User: The target is a DUF5110 domain-containing protein from Bacteroidota, possibly just one domain: MNEISLYAFPDKKESSFDFYEDDGTSLEYRKGSYSVSHITLKAIDDESILEIGGANGEFKGKIANRQWNIIMHVENKPVSVRCNEKLIPDEKYFWDESRKELTISGIIAPAIVKVKR
The starting minibinder has 77 residues: MTPLERAVAAIRERAERHPELVSPAGEVIVPADLVDEAIAALRARPDRDESSRLVAFRKGPVADDERRISLRSLAEQ

This is the structural model for those sequences.
């Protein structure tokens, strides 16, 4: 499958996460055949900022245009969502009021996603 | 034991009983229900240290109701 689901729970202290991937079957990762995507998340002022780094490294079967599905837990419907400084139109994301969740699909790394309160 | 610790322990126990479901890099193939439990634990956690939290997973290789998740990454949350 070419999709990664990322659940994000923003808060004041920044956290980071290294997403590791290899071919899943061989020991080629011992020879450097793997990728790492560095991901960070924090809430500052009126924004939640999620950064998804590009997948650094190569391995057989790596997906070139891997899509990220972001599920972010926030208290209120966002005023706006930006990816790489471009406004994401309201019809391109989904707000679930009952679950307090914002879903943004189809994000291609590297991406800086900013969700304004 | 916290709900998140229980979810991690369940995935760890599965990995110990079924090493064929663990990749060389430590991803475990688990039923989606175990991932859902971990997500629910993160949503319900009365966390007072104000740390942002992140969980990533992808679909399993065969069944639609399976996921690949890093046990180490989850345990660090």
């Amino acid at each position: 499958m070419n999709e990664i689901s990322l659940y994000a729970f923003p808060d004041k202290k920044e956290s980071s996460f290294d997403f590791y991937e290899d071919d899943g079957t061989s020991l080629e990762y011992r020879k450097g055949s793997y990728s790492v995507s560095h991901i960070t998340l924090k809430a500052i002022d009126d924004e939640s900022i999620l950064e998804i780094g590009g997948a650094n490294g190569e391995f057989k079967g790596k997906i070139a245009n891997r899509q990220w599905n972001i599920i972010m837990h926030v208290e209120n419907k966002p005023v706006s969502v930006r990816c790489n400084e471009k406004l994401i139109p309201d019809e391109k994301y989904f707000w679930d009021e009952s679950r307090k969740e914002l879903t943004i699909s189809g994000i291609i790394a590297p991406a800086i996603v900013k969700v304004k309160r | 034991m916290t709900p998140l610790e229980r979810a991690v322990a369940a995935i760890r126990e599965r990995a110990e009983r079924h090493p064929e479901l663990v990749s060389p890099a430590g991803e475990v193939i688990v039923p989606a229900d175990l991932v859902d439990e971990a997500i629910a634990a993160l949503r319900a956690r009365p966390d007072r240290d104000e740390s942002s939290r992140l969980v990533a997973f992808r679909k399993g290789p065969v069944a639609d109701d399976e996921r690949r998740i890093s046990l180490r990454s989850l345990a660090e949350q």
Where do they meet?

Reply: The binder's second strand pairs with the target strand carrying Ser5, Tyr7 and Phe9. Its second helix covers those two rings, the following loop meets target Pro10 through Lys13, and its third helix reaches target Phe17. All structures and outcomes here come from comparing computer predictions, not from measurements.

User: The first round is Glu50Gly. This binder loop glutamate forms a salt bridge with target Lys12, near Asp11. Would that be a step backward?

Reply: No, a predicted step forward, and it is kept. Gly50 loses the salt bridge but retains backbone hydrogen bonds to target Lys12 and Lys13. Glycine's flexibility may suit this loop.

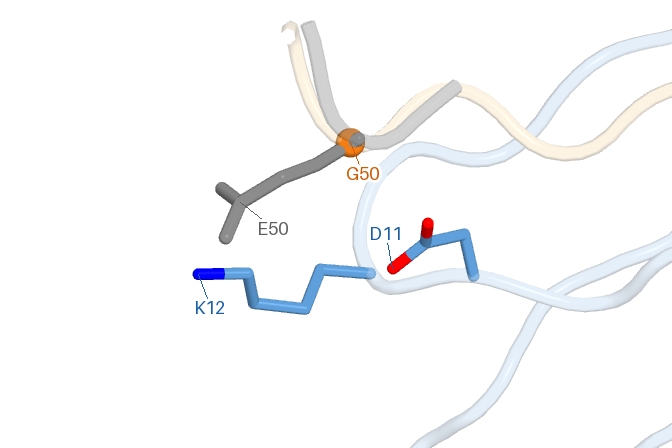
Glu50Gly beside target Asp11 and Lys12, with the old side chain gray, the new orange and target residues blue. Throughout, dashed lines are the polar contacts of just the one model drawn; the description keeps to bonds found in a majority of the models.

User: Binder Ser70, in the third strand, has no steady target contact. Does Ser70Ala lose affinity?

Reply: Yes, predicted affinity is lost, so serine stays. Alanine makes no steady contact either, leaving the loss unexplained.

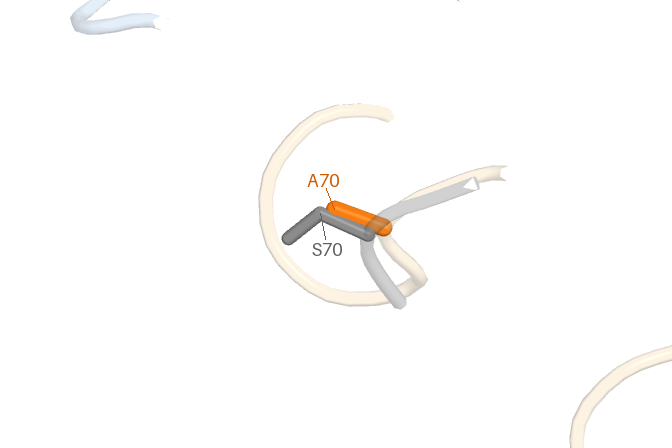
Ser70Ala, with no target residue close enough to draw.

User: Binder Ala40 has no steady partner, Arg53 lies against target Phe9, and Phe57 against Ser5 and Tyr7. Is it true, as my colleague thinks, that Ala40Glu + Arg53Tyr + Phe57Glu binds more poorly than the best design so far?

Reply: No, it is predicted to bind more strongly, and all three carry forward. Tyr53 still meets target Phe9, Glu57 hydrogen-bonds to target Tyr7, and Glu40 stays unengaged. The new bond may help, but no substitution is isolated.

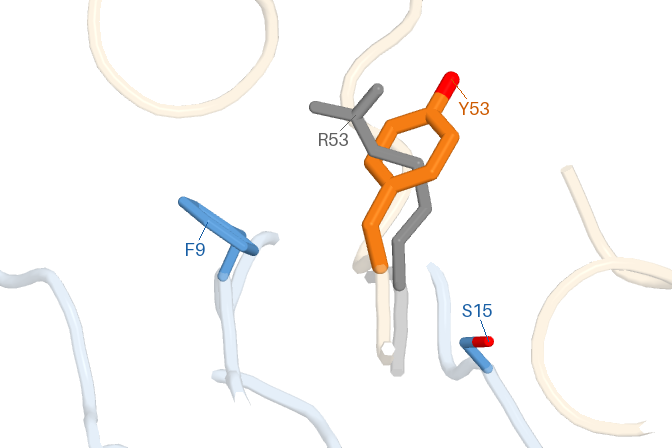
Arg53Tyr beside target Phe9 and Ser15.

User: Binder Val55 pairs with target Tyr7 through the backbone and also rests against it. Would Val55His be a step backward?

Reply: Yes, predicted binding worsens greatly, so valine stays. Histidine keeps those contacts, but binder Glu57 loses its bond to target Tyr7. The larger ring probably disturbs close packing.

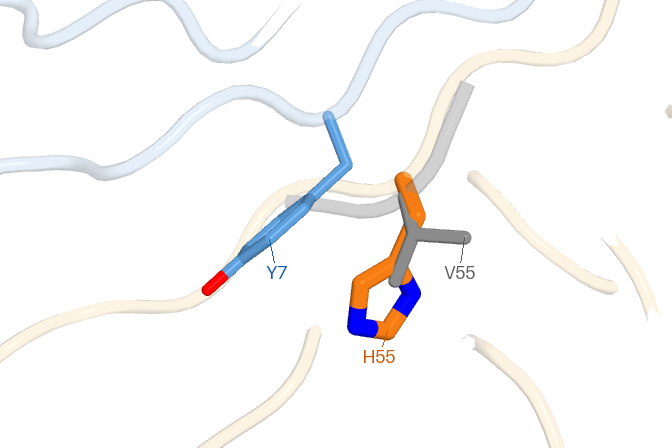
Val55His beside target Tyr7.

User: Binder loop residue Ser52 nestles against target Pro10, Ser15 and Leu41, hydrogen-bonding to the Asp11 and Lys13 backbone. Does Ser52Thr lose affinity?

Reply: No, predicted affinity is preserved, though without a gain serine stays. Threonine keeps that packing and supplies a similar hydroxyl, which likely explains the tolerance.

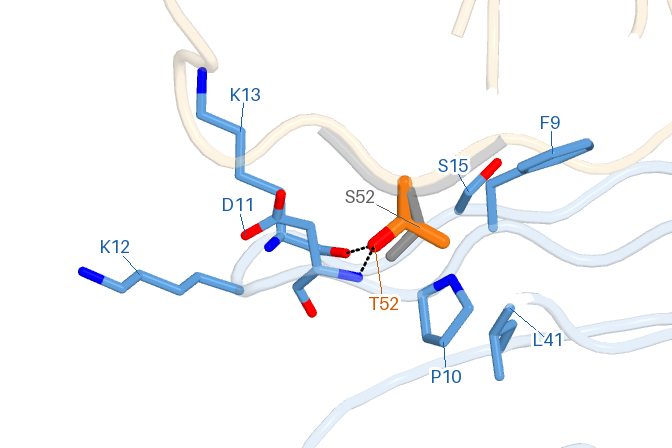
Ser52Thr amid target Pro10, Asp11, Lys13, Ser15 and Leu41.

User: Binder Arg43, on the second helix, touches target His73 and Arg99. Is my colleague right that Arg43His binds more poorly?

Reply: Yes, the prediction agrees, and arginine remains. Histidine touches target Phe9 and His73 but leaves Arg99. Arginine's reach may outweigh the repulsion between like charges.

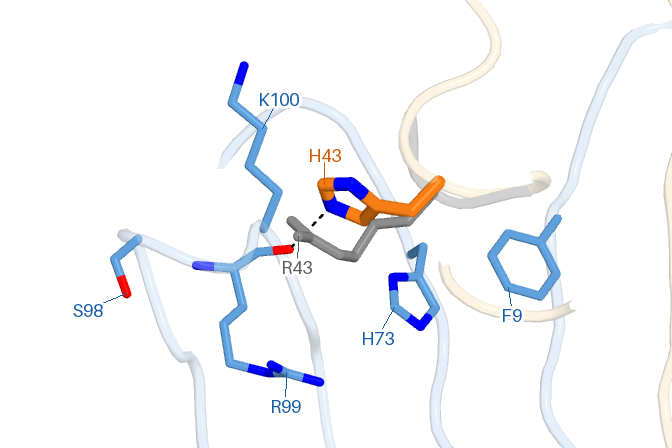
Arg43His near target Phe9, His73 and Arg99.

User: The backbone of binder loop residue Asp49 hydrogen-bonds to target Lys13. Would Asp49Gln be a step backward?

Reply: No, the prediction is more like standing still, so aspartate stays. Glutamine only grazes Lys13, but a new salt bridge from binder Arg45 to target Glu75 may compensate.

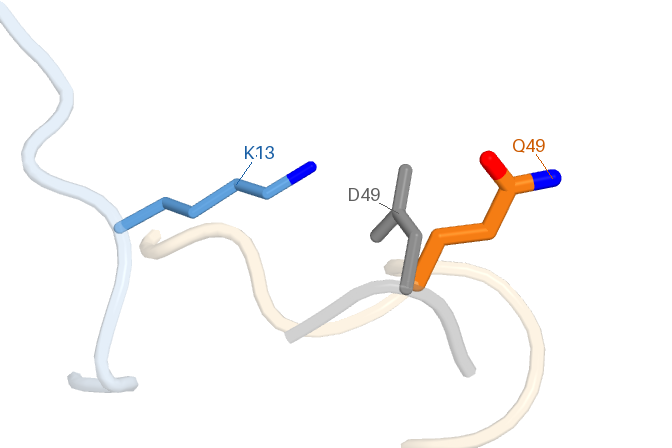
Asp49Gln beside target Lys13.

User: Binder Ile39, on the second helix, covers target Tyr7 and Phe9. Does Ile39Lys lose affinity?

Reply: Yes, computed affinity falls, and isoleucine stays. Lysine reaches both rings, but its charge probably suits this hydrophobic patch poorly.

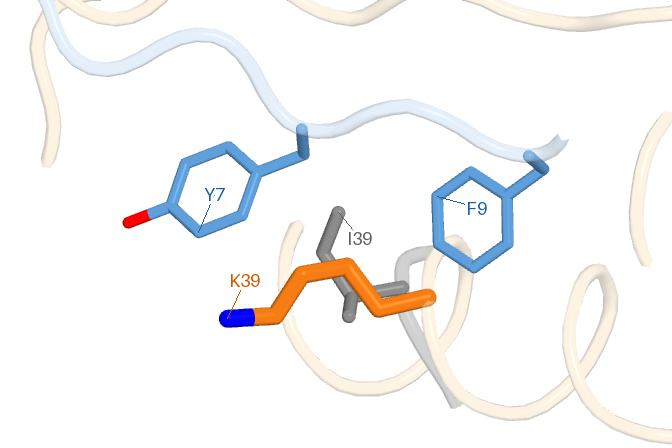
Ile39Lys against target Tyr7 and Phe9.

User: Binder Leu42 touches target Phe9, and binder Ala56 touches target Phe17. Does Leu42Thr + Ala56Gly bind more poorly, as my colleague suspects?

Reply: Yes, it is predicted to be far worse and is dropped. No reliable binding arrangement emerges. Both substitutions remove nonpolar surface, and glycine may loosen the strand, but their effects cannot be separated.

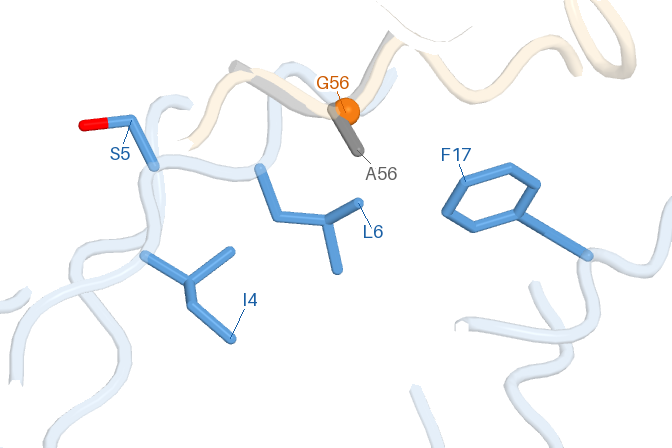
Ala56Gly near target Ile4, Ser5, Leu6 and Phe17.

User: Binder strand residue Lys59 lies against target Glu3, with their backbones paired. Would Lys59Gln be a step backward?

Reply: No, a modelled step forward, and it is kept. Glutamine preserves those contacts, and its amide adds a hydrogen bond to target Ser5, plausibly securing this end of the strand.

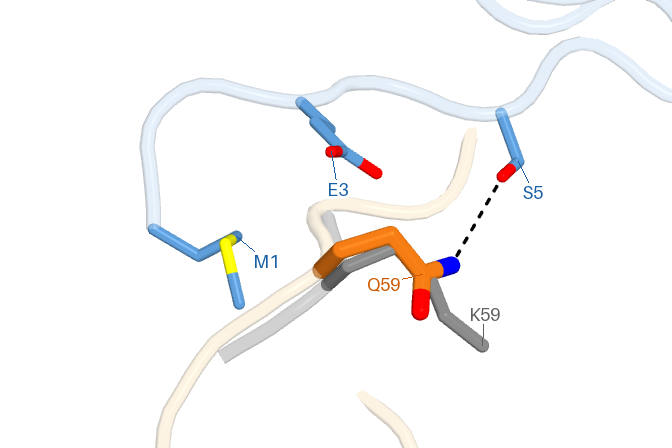
Lys59Gln near target Met1, Glu3 and Ser5.

User: Binder Ile39 and Leu42 cover the target's Tyr7 and Phe9 patch, while binder Ser73 meets target Phe17. Does Ile39Leu + Leu42Met + Ser73Asp lose affinity?

Reply: Yes, predicted affinity drops sharply, so none is kept. Those contacts persist, but binder Arg72 leaves target Tyr20. Charge beside Phe17 or altered hydrophobic shapes could be responsible.

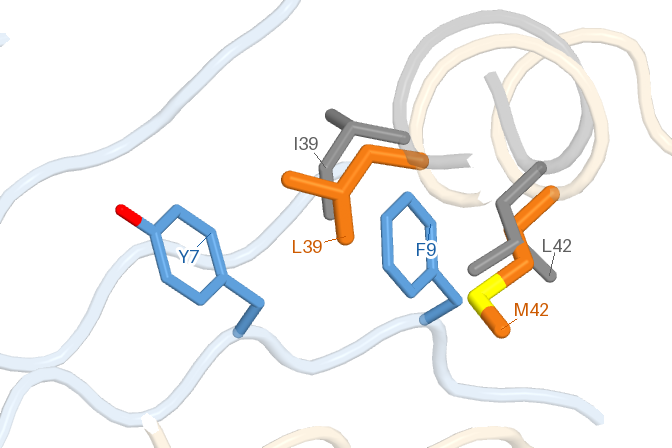
Ile39Leu and Leu42Met against target Tyr7 and Phe9.

User: Binder Pro24 skims target Tyr20, Asp22 and Tyr29, binder Pro46 has no steady partner, and binder Arg72 rests on Tyr20. My colleague expects Pro24Phe + Pro46Tyr + Arg72Tyr to bind more poorly. Is that so?

Reply: Yes, far more poorly in the prediction, and it is discarded. Phe24 meets target Tyr29, Tyr46 finds no partner, and Tyr72 leaves target Tyr20, only brushing Phe17. That lost packing may matter, as may loosening two loops by removing prolines.

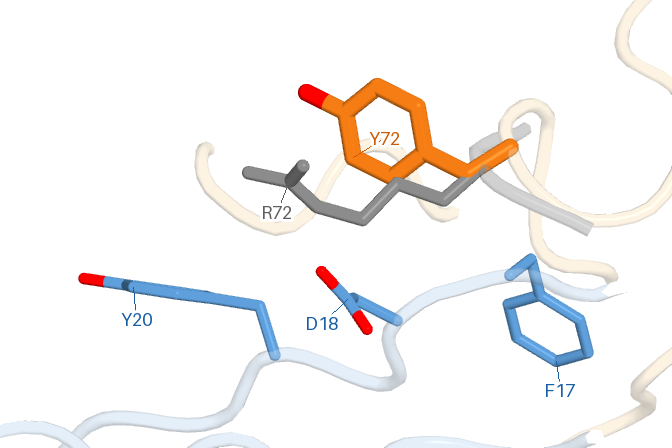
Arg72Tyr near target Phe17, Asp18 and Tyr20.

User: Binder Gly50 bonds to the backbone of target Lys12 and Lys13, Arg58 forms a salt bridge with target Glu21, and Glu76 touches target Phe17. Would Gly50Glu + Arg58Glu + Glu76Arg be a step backward?

Reply: Yes, modelled binding worsens, so none is kept. Glu50 regains its bridge to target Lys12, Glu58 faces target Glu21, and Arg76 disengages. Repulsion at 58 probably contributes, and glutamate at 50 is already the poorer choice on its own.

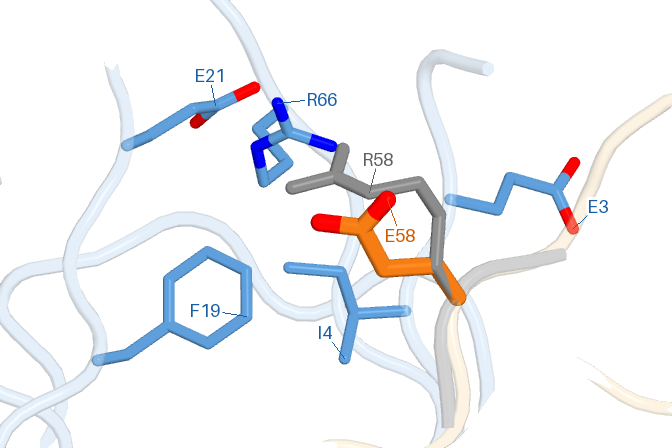
Arg58Glu near target Ile4, Glu21 and Arg66.

User: Binder Glu27, in the first strand, grazes target Phe19, and Leu42 covers target Phe9. Does Glu27Arg + Leu42Pro lose affinity?

Reply: Yes, the predicted loss is large, and the pair is dropped. The binder cannot be placed with confidence. Proline may break the second helix, though the charge reversal could also hurt.

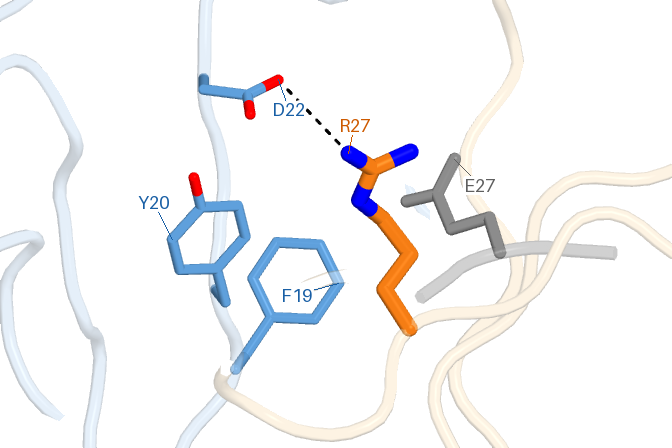
Glu27Arg near target Phe19, Tyr20 and Asp22.

User: Binder Ala56 and Glu76 both touch target Phe17. Is my colleague right that Ala56Tyr + Glu76Trp binds more poorly?

Reply: Yes, weaker binding is predicted, so neither stays. Tyr56 spreads across target Ile4, Phe17 and Phe19, but Trp76 disengages, and binder Val55 and Arg72 lose their packing. The added bulk may displace neighbouring contacts.

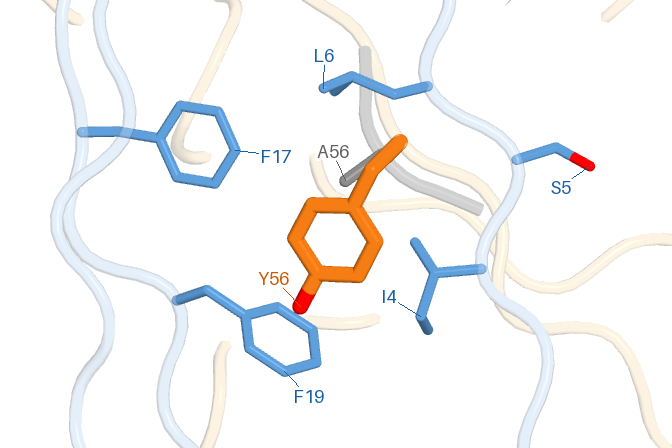
Ala56Tyr against target Ile4, Phe17 and Phe19.

User: Would Glu27Asp, shortening the binder residue that grazes target Phe19, be a step backward?

Reply: Yes, predicted binding worsens, and glutamate stays. Aspartate has no steady contact, and binder Arg43 loses a hydrogen bond to the target Arg99 backbone. Reach may matter, but the contacts offer little explanation.

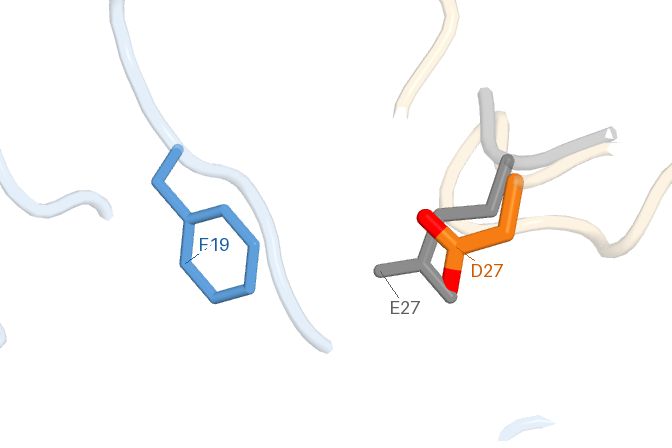
Glu27Asp near target Phe19.

User: Binder Val55 rests on target Tyr7, and Glu76 on target Phe17. Does Val55Asn + Glu76Tyr lose affinity?

Reply: Yes, computed affinity falls steeply, and both are dropped. No dependable complex emerges. Asparagine is more polar than valine and favors strands less, a plausible cause, though Tyr76 may contribute.

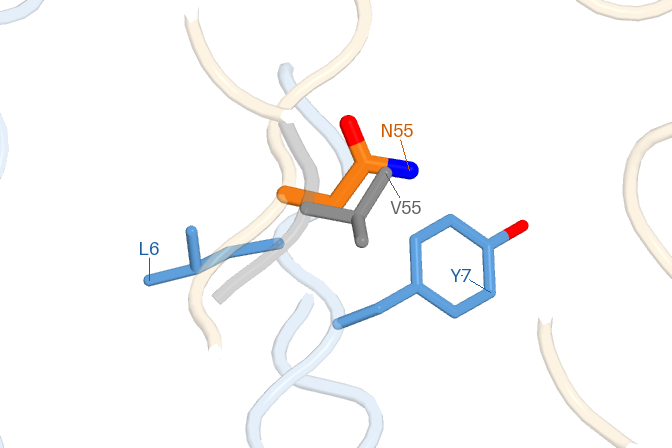
Val55Asn beside target Leu6 and Tyr7.

User: Binder Arg43 touches target Phe9, His73 and Arg99, Ser52 bonds to the target loop, and Glu57 to target Tyr7. Does Arg43Ser + Ser52Gly + Glu57Arg bind more poorly, as my colleague thinks?

Reply: Yes, much weaker binding is predicted, so none carries forward. Ser43 and Gly52 hardly reach the target, while Arg57 lies on Tyr7 without bonding to it. The lost hydrogen bonds and packing probably add up.

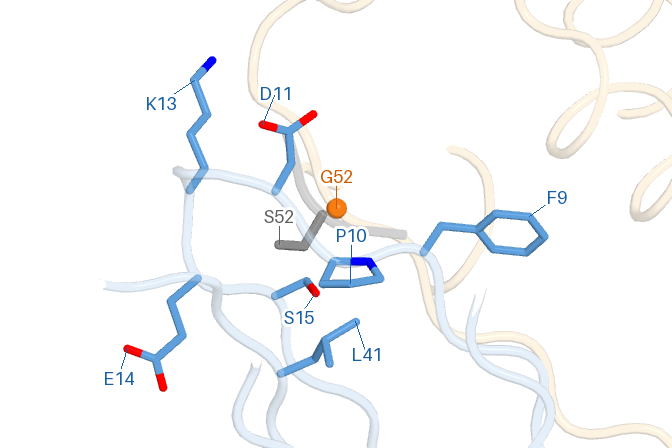
Ser52Gly amid target Pro10, Asp11, Lys13, Ser15 and Leu41.

User: Binder Ala38, on the second helix, has no steady target contact, while Tyr53 pairs with and leans on target Phe9. Would Ala38Leu + Tyr53Arg be a step backward?

Reply: No, a predicted step forward, and both are kept. Arg53 holds the same contacts and Leu38 gains none, so the interface does not explain it. Leucine might stabilize the binder's own fold, but neither substitution is tested alone.

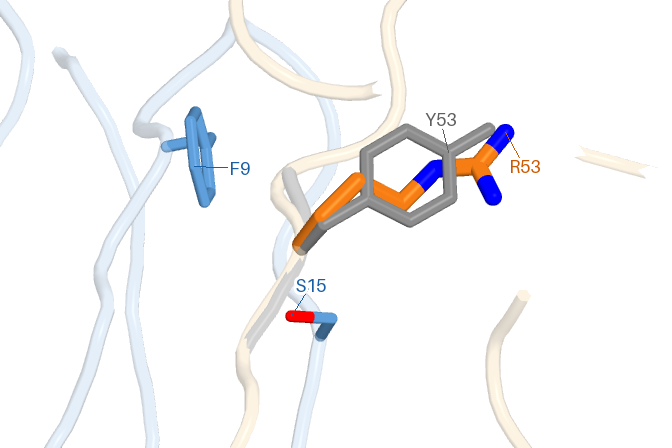
Tyr53Arg beside target Phe9 and Ser15.

User: Which design is best overall?

Reply: The one carrying Ala38Leu + Ala40Glu + Glu50Gly + Phe57Glu + Lys59Gln, predicted to be far better than the start, with a confidently modelled interface: MTPLERAVAAIRERAERHPELVSPAGEVIVPADLVDELIEALRARPDRDGSSRLVAERQGPVADDERRISLRSLAEQ

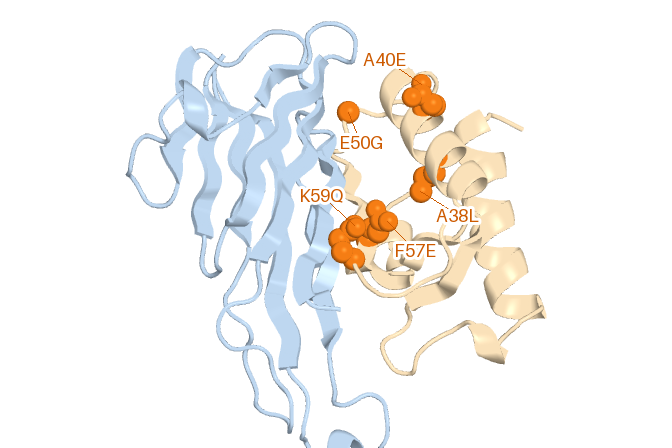
The final complex, with the target pale blue, the binder pale orange and side chains differing from the start as orange spheres.

User: What does this target want from a binder?

Reply: The predictions favor a binder strand, positions 53 to 59, paired with target Glu3 through Phe9. It works with compact Val55 and Ala56, hydrophobic Leu54, and polar partners: Glu57 for target Tyr7, Arg58 for target Glu21 and Gln59 for target Ser5.

Around that strand, they favor hydrophobic Ile39 and Leu42 over the target's aromatic patch, long arginines at 43 and 72, glycine at 50 and a small hydroxyl side chain at 52. They disfavor lysine at 39, histidine at 55 and combinations that strip packing, add bulk near target Phe17 or put proline in the second helix. Even binder Glu27 and Ser70, with little or no target contact, are predicted to be worth keeping.